The target is a DUF1330 domain-containing protein from Sphingomonadaceae.

Target sequence: MKTMLRAGLMAAALTCAAPLLAQTYPADPGDFTDVSMIKVLPGGDTAYTQFLATEWKKQQEFAKSQGWIKSYKVMSNLYPREGEPDLYLMVTYADMPNAQAAMKQRDAYLAWQKKSLQTLDQESGDRGKFRTLVGSMLWGEVILK

Starting antibody Fv, numbered sequentially along its heavy (H:) and light (L:) chains: VH: QVQLQESGPGLVKPSETLSLTCTVSGFINVFDVVHWVRQAPGKGLEWLGVIAVIGFTNYNTPFTSRLTISVDTSKNQFSLKLSSVTAADTAVYYCARRGLGGEIHWGQGTLVTVSS VL: EIVLTQSPDFQSVTPKEKVTITCRASQSVGRDLHWYQQKPDQSPKLLIKHASTLESGIPSRFSGSGSGTDFTLTINSLEAEDAATYYCQQSYEPPFTFGQGTKLEIK

The two are predicted to dock like this:
């Protein structure tokens, strides 16, 4: 106590810094990943897998070419429990866009697709024969120090 | 029509390696999971292990030193090898495929007898 | 490893009677417990998935219930073709163990 008090006066600014250092959180935020959760319907696995390998992949490669995303992956749930999705479609953002940037990205995507929003919505609905979209999540990576 | 067919030697000598294949009709999907299950004569079902087509395996604990499960997607085949067999390994061996939609399809089973 | 214990091991039953088979898990498996029927010289046939969901094509006289550690398969009004061995299996975590089986015979 007394030795700490002497060092504490010389380190008054340092002991103030020491409490802040002792409270330093042991992790940093990483990238953000959008996760689409998919339940594949009976009989749909080949057709849906083909869609993922062709059209979905092409869409992600375009987004990556534009610098909108860093990466994408498809994760399979090998031991699904009741209520769990079969697939996780994961897309990691380069930067989270503001509203104005998001509108520009949407417009560029539509121009690249050469399809209306109505057509894209209908195509997504037509895939309802093969799968159900059971939800989505936004994941933040935690980088342990 | 049966979608999975097990095949193997039928008779294996003690201390040798039991080798089986499971042939899947049509394409093997990269998300498929195949289980191997056996049943000794007059006994219950015993889960041996599982392989995901993407390469992950999980083996039942008593078999971790003797069992290898593999996949060859170019041949639409899953394989099981069980080394150092004894009479206790005599059983009907099944493969069972679970696709993305959770549907499960069993093969017909193949009897393997371990005898000198 | 999760041990599944079925009861009874064997039961001789009269047609049209109600049959109850139980499966007790050594630890919780949630609702990830399935029931199979196996007839002599046949592959196992899935009857009930996730404790209570009837598989397509299975007669409605079969039903399942339970969660956690205690599960029941019920056959309301037994038919002669229901003579078989019945297994529970858990898919909660590997190894994906089976119960020891319950053999039903017709009196």
């Amino acid at each position: 106590m007394k030795t700490m008090l002497r060092a504490g006066l010389m380190a008054a600014a340092l002991t103030c810094a020491a409490p802040l250092l002792a409270q330093t959180y042991p992790a940093d935020p990483g990238d953000f990943t959008d996760v689409s959760m998919i339940k594949v319907l009976p009989g749909g696995d080949t057709a849906y897998t083909q869609f993922l390998a062709t059209e979905w992949k092409k869409q992600q490669e375009f987004a990556k070419s534009q610098g909108w995303i860093k990466s994408y992956k498809v994760m399979s749930n090998l031991y699904p429990r009741e209520g769990e999705p079969d697939l996780y479609l994961m897309v990691t953002y380069a930067d989270m866009p503001n509203a104005q940037a998001a509108m520009k990205q949407r417009d560029a995507y539509l121009a690249w697709q050469k399809k209306s929003l109505q057509t894209l919505d209908q195509e997504s609905g037509d895939r309802g024969k093969f799968r159900t979209l059971v939800g989505s999540m936004l994941w933040g990576e935690v980088i342990l120090k | 029509q049966v979608q999975l067919q097990e095949s193997g030697p039928g008779l294996v000598k003690p201390s040798e390696t039991l080798s089986l294949t499971c042939t899947v009709s049509g394409f093997i999907n990269v998300f498929d999971v195949v289980h191997w299950v056996r049943q000794a004569p007059g006994k219950g079902l015993e889960w041996l292990g599982v392989i995901a087509v993407i390469g992950f395996t999980n083996y039942n604990t008593p078999f971790t030193s003797r069992l290898t499960i593999s996949v060859d997607t170019s041949k639409n085949q899953f394989s099981l090898k069980l080394s150092s067999v004894t009479a206790a390994d005599t059983a009907v061996y099944y493969c069972a495929r679970r696709g993305l939609g959770g549907e499960i399809h069993w093969g017909q089973g193949t009897l393997v007898t371990v005898s000198s | 490893e999760i041990v599944l214990t079925q009861s009874p091991d064997f039961q001789s039953v009269t047609p049209k009677e109600k049959v109850t088979i139980t499966c007790r898990a050594s630890q919780s498996v949630g609702r990830d417990l399935h029931w199979y029927q196996q007839k002599p010289d046949q592959s196992p046939k899935l009857l009930i998935k996730h404790a209570s969901t009837l598989e397509s094509g299975i007669p409605s006289r079969f039903s399942g219930s339970g969660s956690g550690t205690d599960f029941t398969l019920t056959i309301n009004s037994l038919e002669a073709e229901d003579a078989a061995t019945y297994y529970c299996q858990q898919s909660y975590e590997p190894p994906f163990t089976f119960g020891q089986g319950t053999k039903l015979e017709i009196k």

All structures and binding outcomes here are predictions, with no experimental measurements behind them.

## Candidate 1

The mutations are N to D at position H:29 and R to K at position H:98. H:N29 touches and hydrogen-bonds to T49 (target residues carry no prefix), while H:R98 bonds to the L78 backbone and rests against P80. This variant's affinity is estimated to be lower than that of the template, the best design so far. No reliable pose emerges, so neither mutation can be singled out.

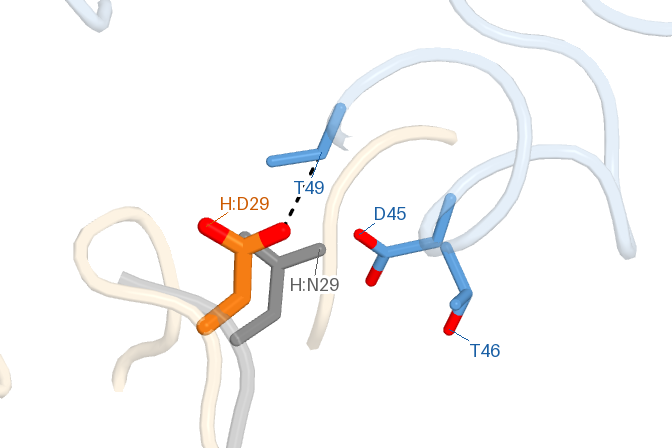
N to D at position H:29, with the old side chain gray, the new one orange, and target D45, T46 and T49 blue. Here and below, any dashes link polar atoms that lie close in one sampled model; some don't hold up in repeat predictions, and the text doesn't count them.

## Candidate 2

Y to L at position L:92 comes with P to G at position L:94. L:Y92 lies against R81 and bonds to it through its own backbone, and L:P94 touches Y79. The predicted interface is likely worse than the template's. The new contacts are uncertain, but losing an aromatic ring and a rigid proline may leave this loop less supported.

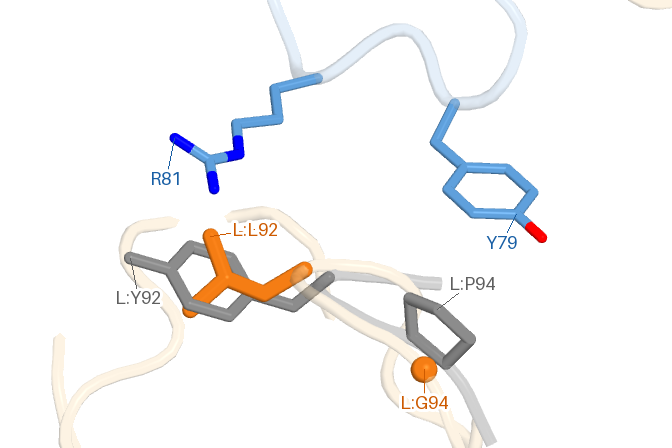
Y to L at position L:92 and P to G at position L:94, with target Y79 and R81.

## Candidate 3

This candidate combines N to R at position H:29 with D to L at position H:32. H:N29 bonds to T49, and H:D32 sits near D45, another negative charge. Predicted binding goes down sharply, and the antibody cannot be placed with confidence. Any relief of charge repulsion is apparently outweighed, perhaps by losing the short asparagine's hydrogen bond.

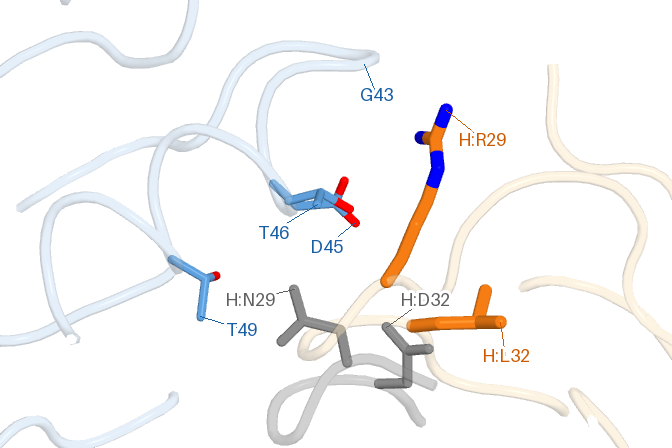
N to R at position H:29 and D to L at position H:32, with target G43, D45, T46 and T49.

## Candidate 4

V to N at position H:50 accompanies A to Y at position H:52. The original residues touch Y79 and L78, respectively. The pair leaves the antibody a weaker predicted binder. There is no dependable pose to inspect, though added polarity or bulk may suit this largely nonpolar patch poorly.

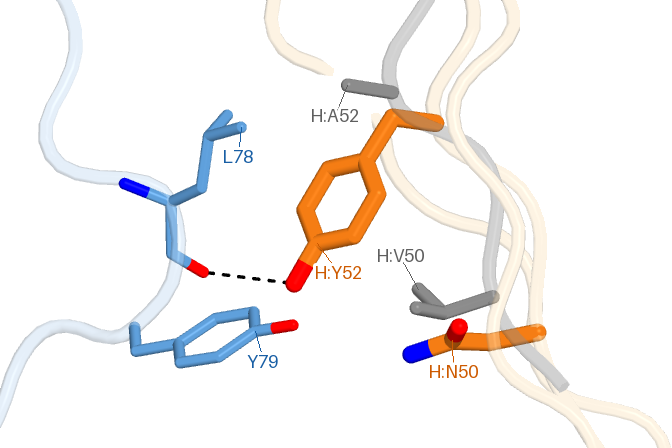
V to N at position H:50 and A to Y at position H:52, with target L78 and Y79.

## Candidate 5

The mutations are G to R at position L:30, which has no stable target contact, and F to Y at position L:96, which touches Y79. Affinity is estimated to be higher than the template's, and both are carried forward.

L:R30 still makes no lasting contact. L:Y96 stays against Y79, and H:N58 gains a hydrogen bond to that same residue. A better arrangement around Y79 is a plausible reason, but neither mutation is tested alone.

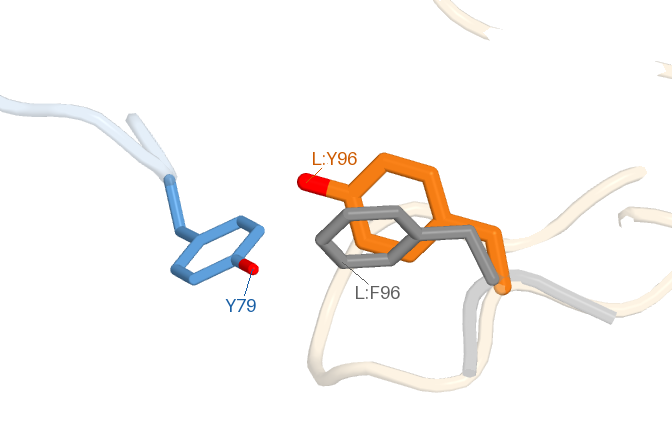
F to Y at position L:96, with target Y79.

## Candidate 6

G to L at position H:99 replaces a glycine that only grazes D45. The modelled interface is likely better than the template's, so this becomes the new template.

H:L99 now packs against D45. The hydrogen bond from H:N29 moves from the D45 side chain to its backbone, and H:L100 loses its backbone bond to D45. Leucine may help by adding contact surface or restricting the flexible CDR-H3 loop.

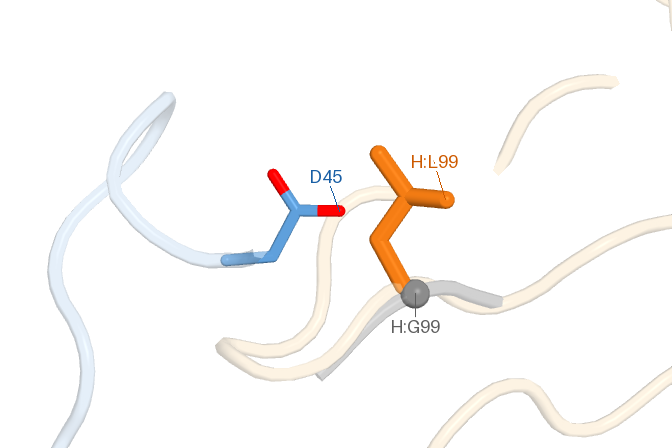
G to L at position H:99, with target D45.

## Candidate 7

L to V at position H:99 is paired with Y to N at position L:96. The outgoing residues lie against D45 and Y79, respectively. Computed binding goes down.

H:V99 scarcely reaches D45, L:N96 has no stable contact, and H:V50 loses touch with Y79. The shorter side chains probably leave both patches underfilled, though their separate costs are unknown.

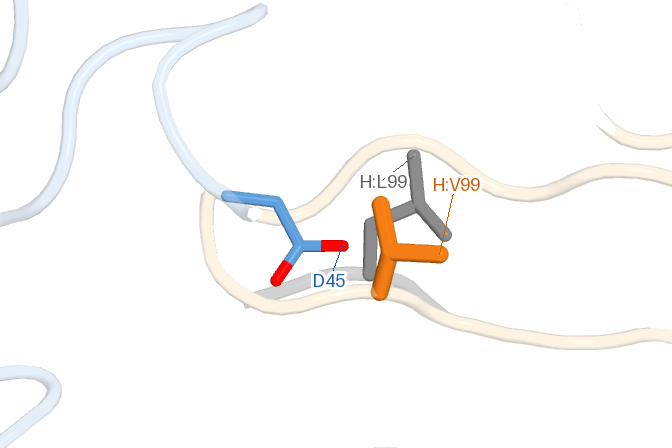
L to V at position H:99, with target D45.

## Candidate 8

This candidate carries V to I at position H:50 and Y to D at position L:92, where the old residues contact Y79 and R81, respectively. The pair leaves the antibody an about equally good binder in the prediction, and the template stands.

H:I50 still touches Y79. L:D92 keeps the backbone bond to R81 and trades packing for a salt bridge. The exchange may be roughly even, or the two mutations may offset each other.

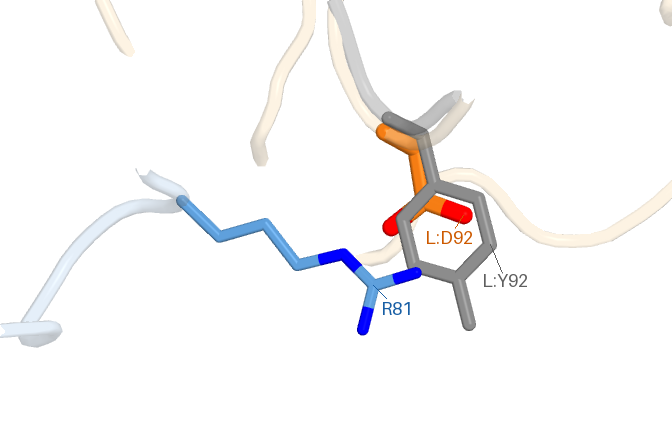
Y to D at position L:92, with target R81.

## Candidate 9

The mutations are R to Y at position H:98 and G to N at position H:101. H:R98 holds the L78 backbone and P80, while H:G101 brushes K39, V40 and D86. Estimated affinity is far lower than the template's.

H:N101 gains packing with V40, L41 and P42 and a backbone bond to D45. However, H:Y98 makes no stable contact, H:N29 loses its bond to the D45 backbone, and H:L100 stops packing against D45. Losing the arginine's grip is a plausible cause, although the asparagine may share responsibility.

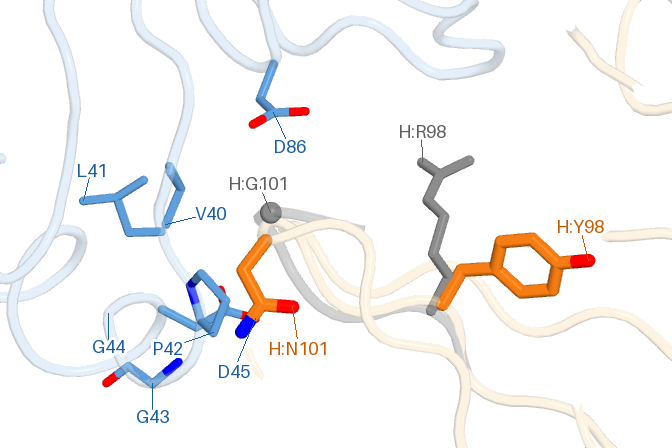
R to Y at position H:98 and G to N at position H:101, with target V40 through D45 and D86.

## Candidate 10

I to L at position H:28 comes with G to H at position H:101. H:I28 has no lasting target contact, and H:G101 only skims K39, V40 and D86. The predicted interface is likely better than the template's, and both mutations are kept.

H:L28 remains unengaged. H:H101 fits against V40, L41, P42 and D45, bonding to D45 through both its backbone and its side chain. H:L100 regains its backbone bond to D45, while H:L99 loses its packing there. The contacts suggest a role for histidine's polar ring, but a contribution from H:L28 cannot be excluded.

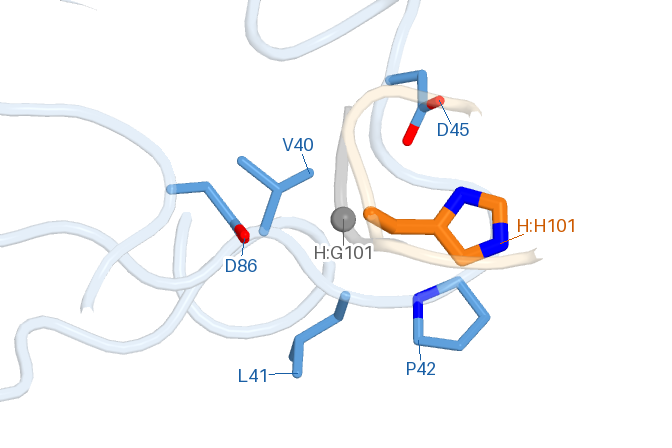
G to H at position H:101, with target V40, L41, P42, D45 and D86.

## Candidate 11

I to L at position H:54 changes a residue with no persistent target contact. Predicted binding stays about level, and the template is unchanged. Leucine finds no partner either, which probably explains why this conservative swap matters little.

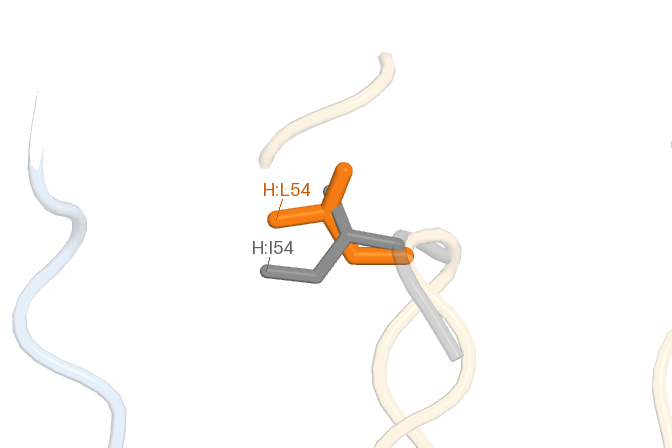
I to L at position H:54, with no target residue near enough to draw.

## Candidate 12

N to D at position H:58 accompanies E to M at position L:55. H:N58 hydrogen-bonds to Y79, whereas L:E55 has no stable contact. The antibody is expected to remain a similarly good binder, and neither mutation is kept.

H:D58 preserves the bond and adds packing against Y79, while L:M55 stays unengaged. Both asparagine and aspartate can accept a hydrogen bond from tyrosine, which may make them interchangeable here.

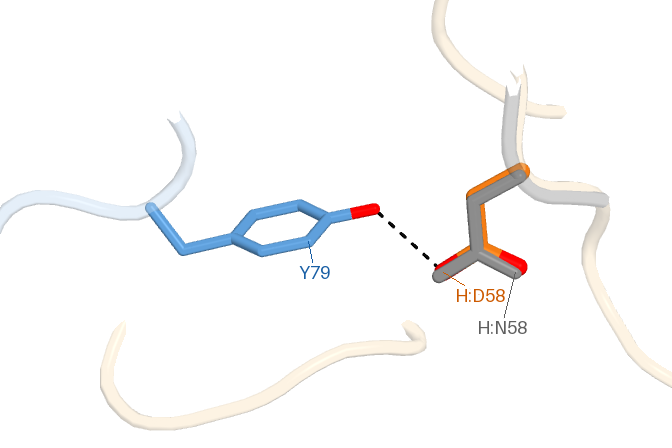
N to D at position H:58, with target Y79.

## Candidate 13

Y to W at position L:92 replaces a residue that meets R81 through packing and a backbone bond. Affinity is estimated to be close to that of the template, which stays in place. L:W92 keeps both interactions, so the larger ring seems to add little.

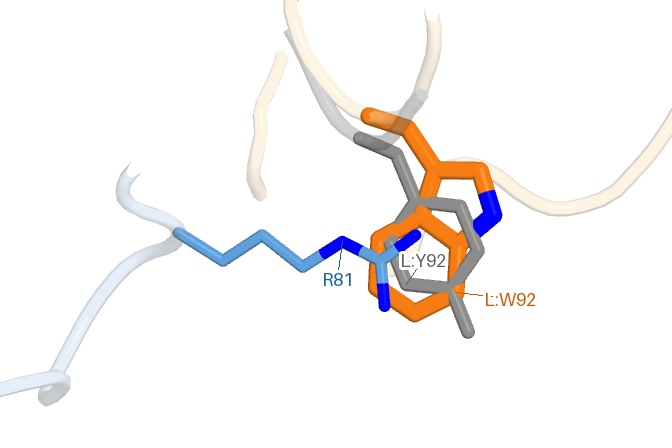
Y to W at position L:92, with target R81.

## Candidate 14

E to M at position L:55 now appears alone, at a site without lasting target contact. The computed interface is likely on a par with the template's, and the mutation is not retained. Methionine also makes no stable contact, suggesting that both mutations in candidate 12 are close to neutral.

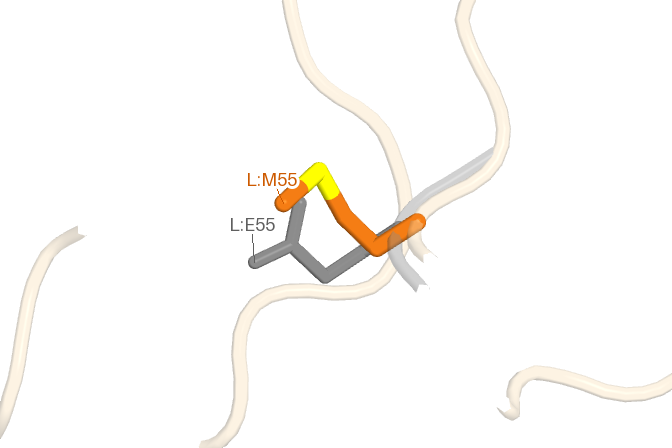
E to M at position L:55, with no target residue near enough to draw.

## Candidate 15

H to M at position H:101 replaces the histidine that lies against V40, L41, P42 and D45 and hydrogen-bonds to D45. Predicted binding falls steeply.

H:M101 keeps the backbone bond and most of the packing, but loses L41 and the side-chain bond to D45. A flexible, nonpolar chain appears to be a poor substitute for a ring that can donate a hydrogen bond.

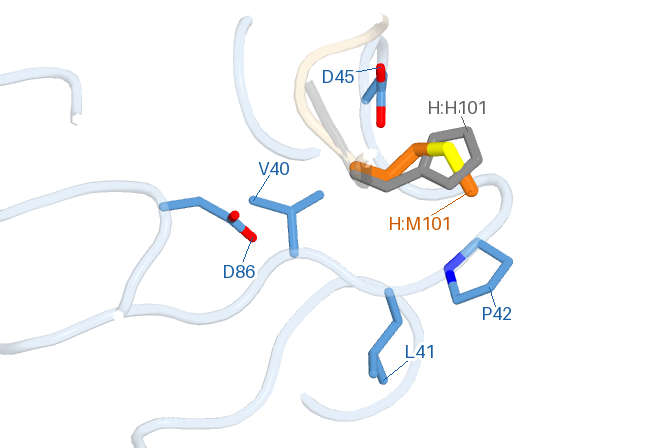
H to M at position H:101, with target V40, L41, P42, D45 and D86.

## Candidate 16

H to W at position H:101 replaces the same histidine, with its packing along V40 to P42 and its bonds to D45. The mutation leaves the antibody a much weaker predicted binder.

H:W101 retains the packing and also reaches G43, yet its position no longer hydrogen-bonds to D45, and neither does the H:L100 backbone. The bulkier ring probably shifts the loop out of bonding alignment.

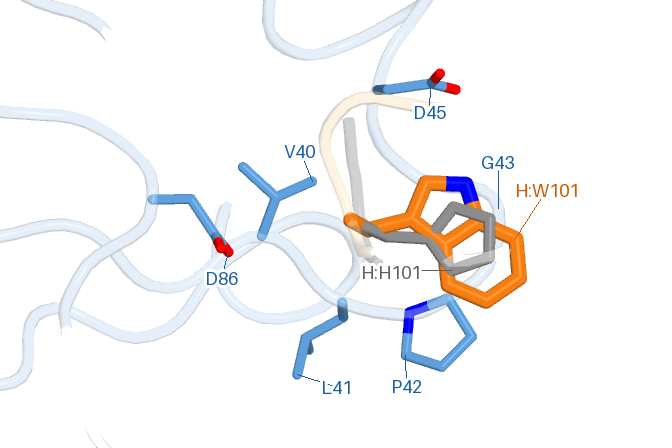
H to W at position H:101, with target V40, L41, P42, G43, D45 and D86.

## Final design

Candidate 10 is the overall best, with a confidently modelled interface and far better predicted binding than the start. Its heavy chain carries I to L at position H:28, G to L at position H:99 and G to H at position H:101. Its light chain carries G to R at position L:30 and F to Y at position L:96.

Final sequence: VH: QVQLQESGPGLVKPSETLSLTCTVSGFLNVFDVVHWVRQAPGKGLEWLGVIAVIGFTNYNTPFTSRLTISVDTSKNQFSLKLSSVTAADTAVYYCARRLLHGEIHWGQGTLVTVSS VL: EIVLTQSPDFQSVTPKEKVTITCRASQSVRRDLHWYQQKPDQSPKLLIKHASTLESGIPSRFSGSGSGTDFTLTINSLEAEDAATYYCQQSYEPPYTFGQGTKLEIK

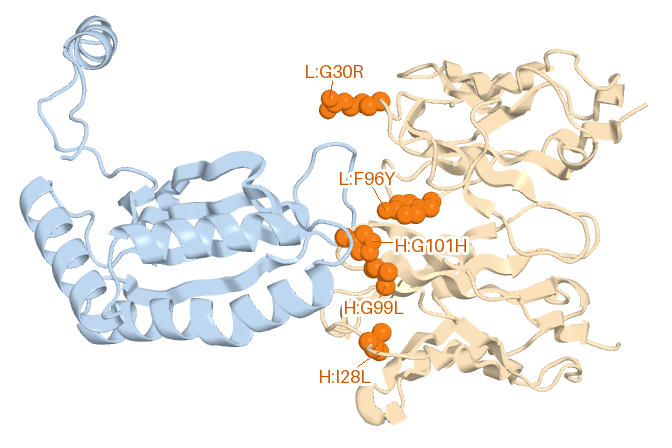
The final complex, with the target pale blue, the binder pale orange, and side chains that differ from the start as orange spheres.

## What the predictions favor

Around V40 to D45, the predictions favor packing combined with hydrogen bonds. Histidine at H:101 supplies both, supported by leucine at H:100 and by asparagine at H:29, which also bonds to T49. Leucine is preferred to glycine at H:99, and aromatic H:F31 covers T49, V74, S76 and L87.

Along the L78 to E82 loop, the favored design keeps arginine at H:98 for the L78 backbone and P80. It surrounds Y79 with nonpolar or aromatic H:V50, H:F56, L:P94 and L:Y96, plus a hydrogen-bonding partner at H:58. R81 meets L:D32 and accepts tyrosine, tryptophan or apparently aspartate at L:92. E82 pairs with positive L:R31 and touches L:H50.

The clearest things to avoid are methionine and tryptophan at H:101, which give up bonds to D45. Paired mutations also argue, less specifically, against replacing H:N29 or H:R98, shrinking H:L99, L:P94 or L:Y96, and combining a polar H:50 with a bulky H:52. The swaps at noncontacting H:54 and L:55 offer no predicted gain.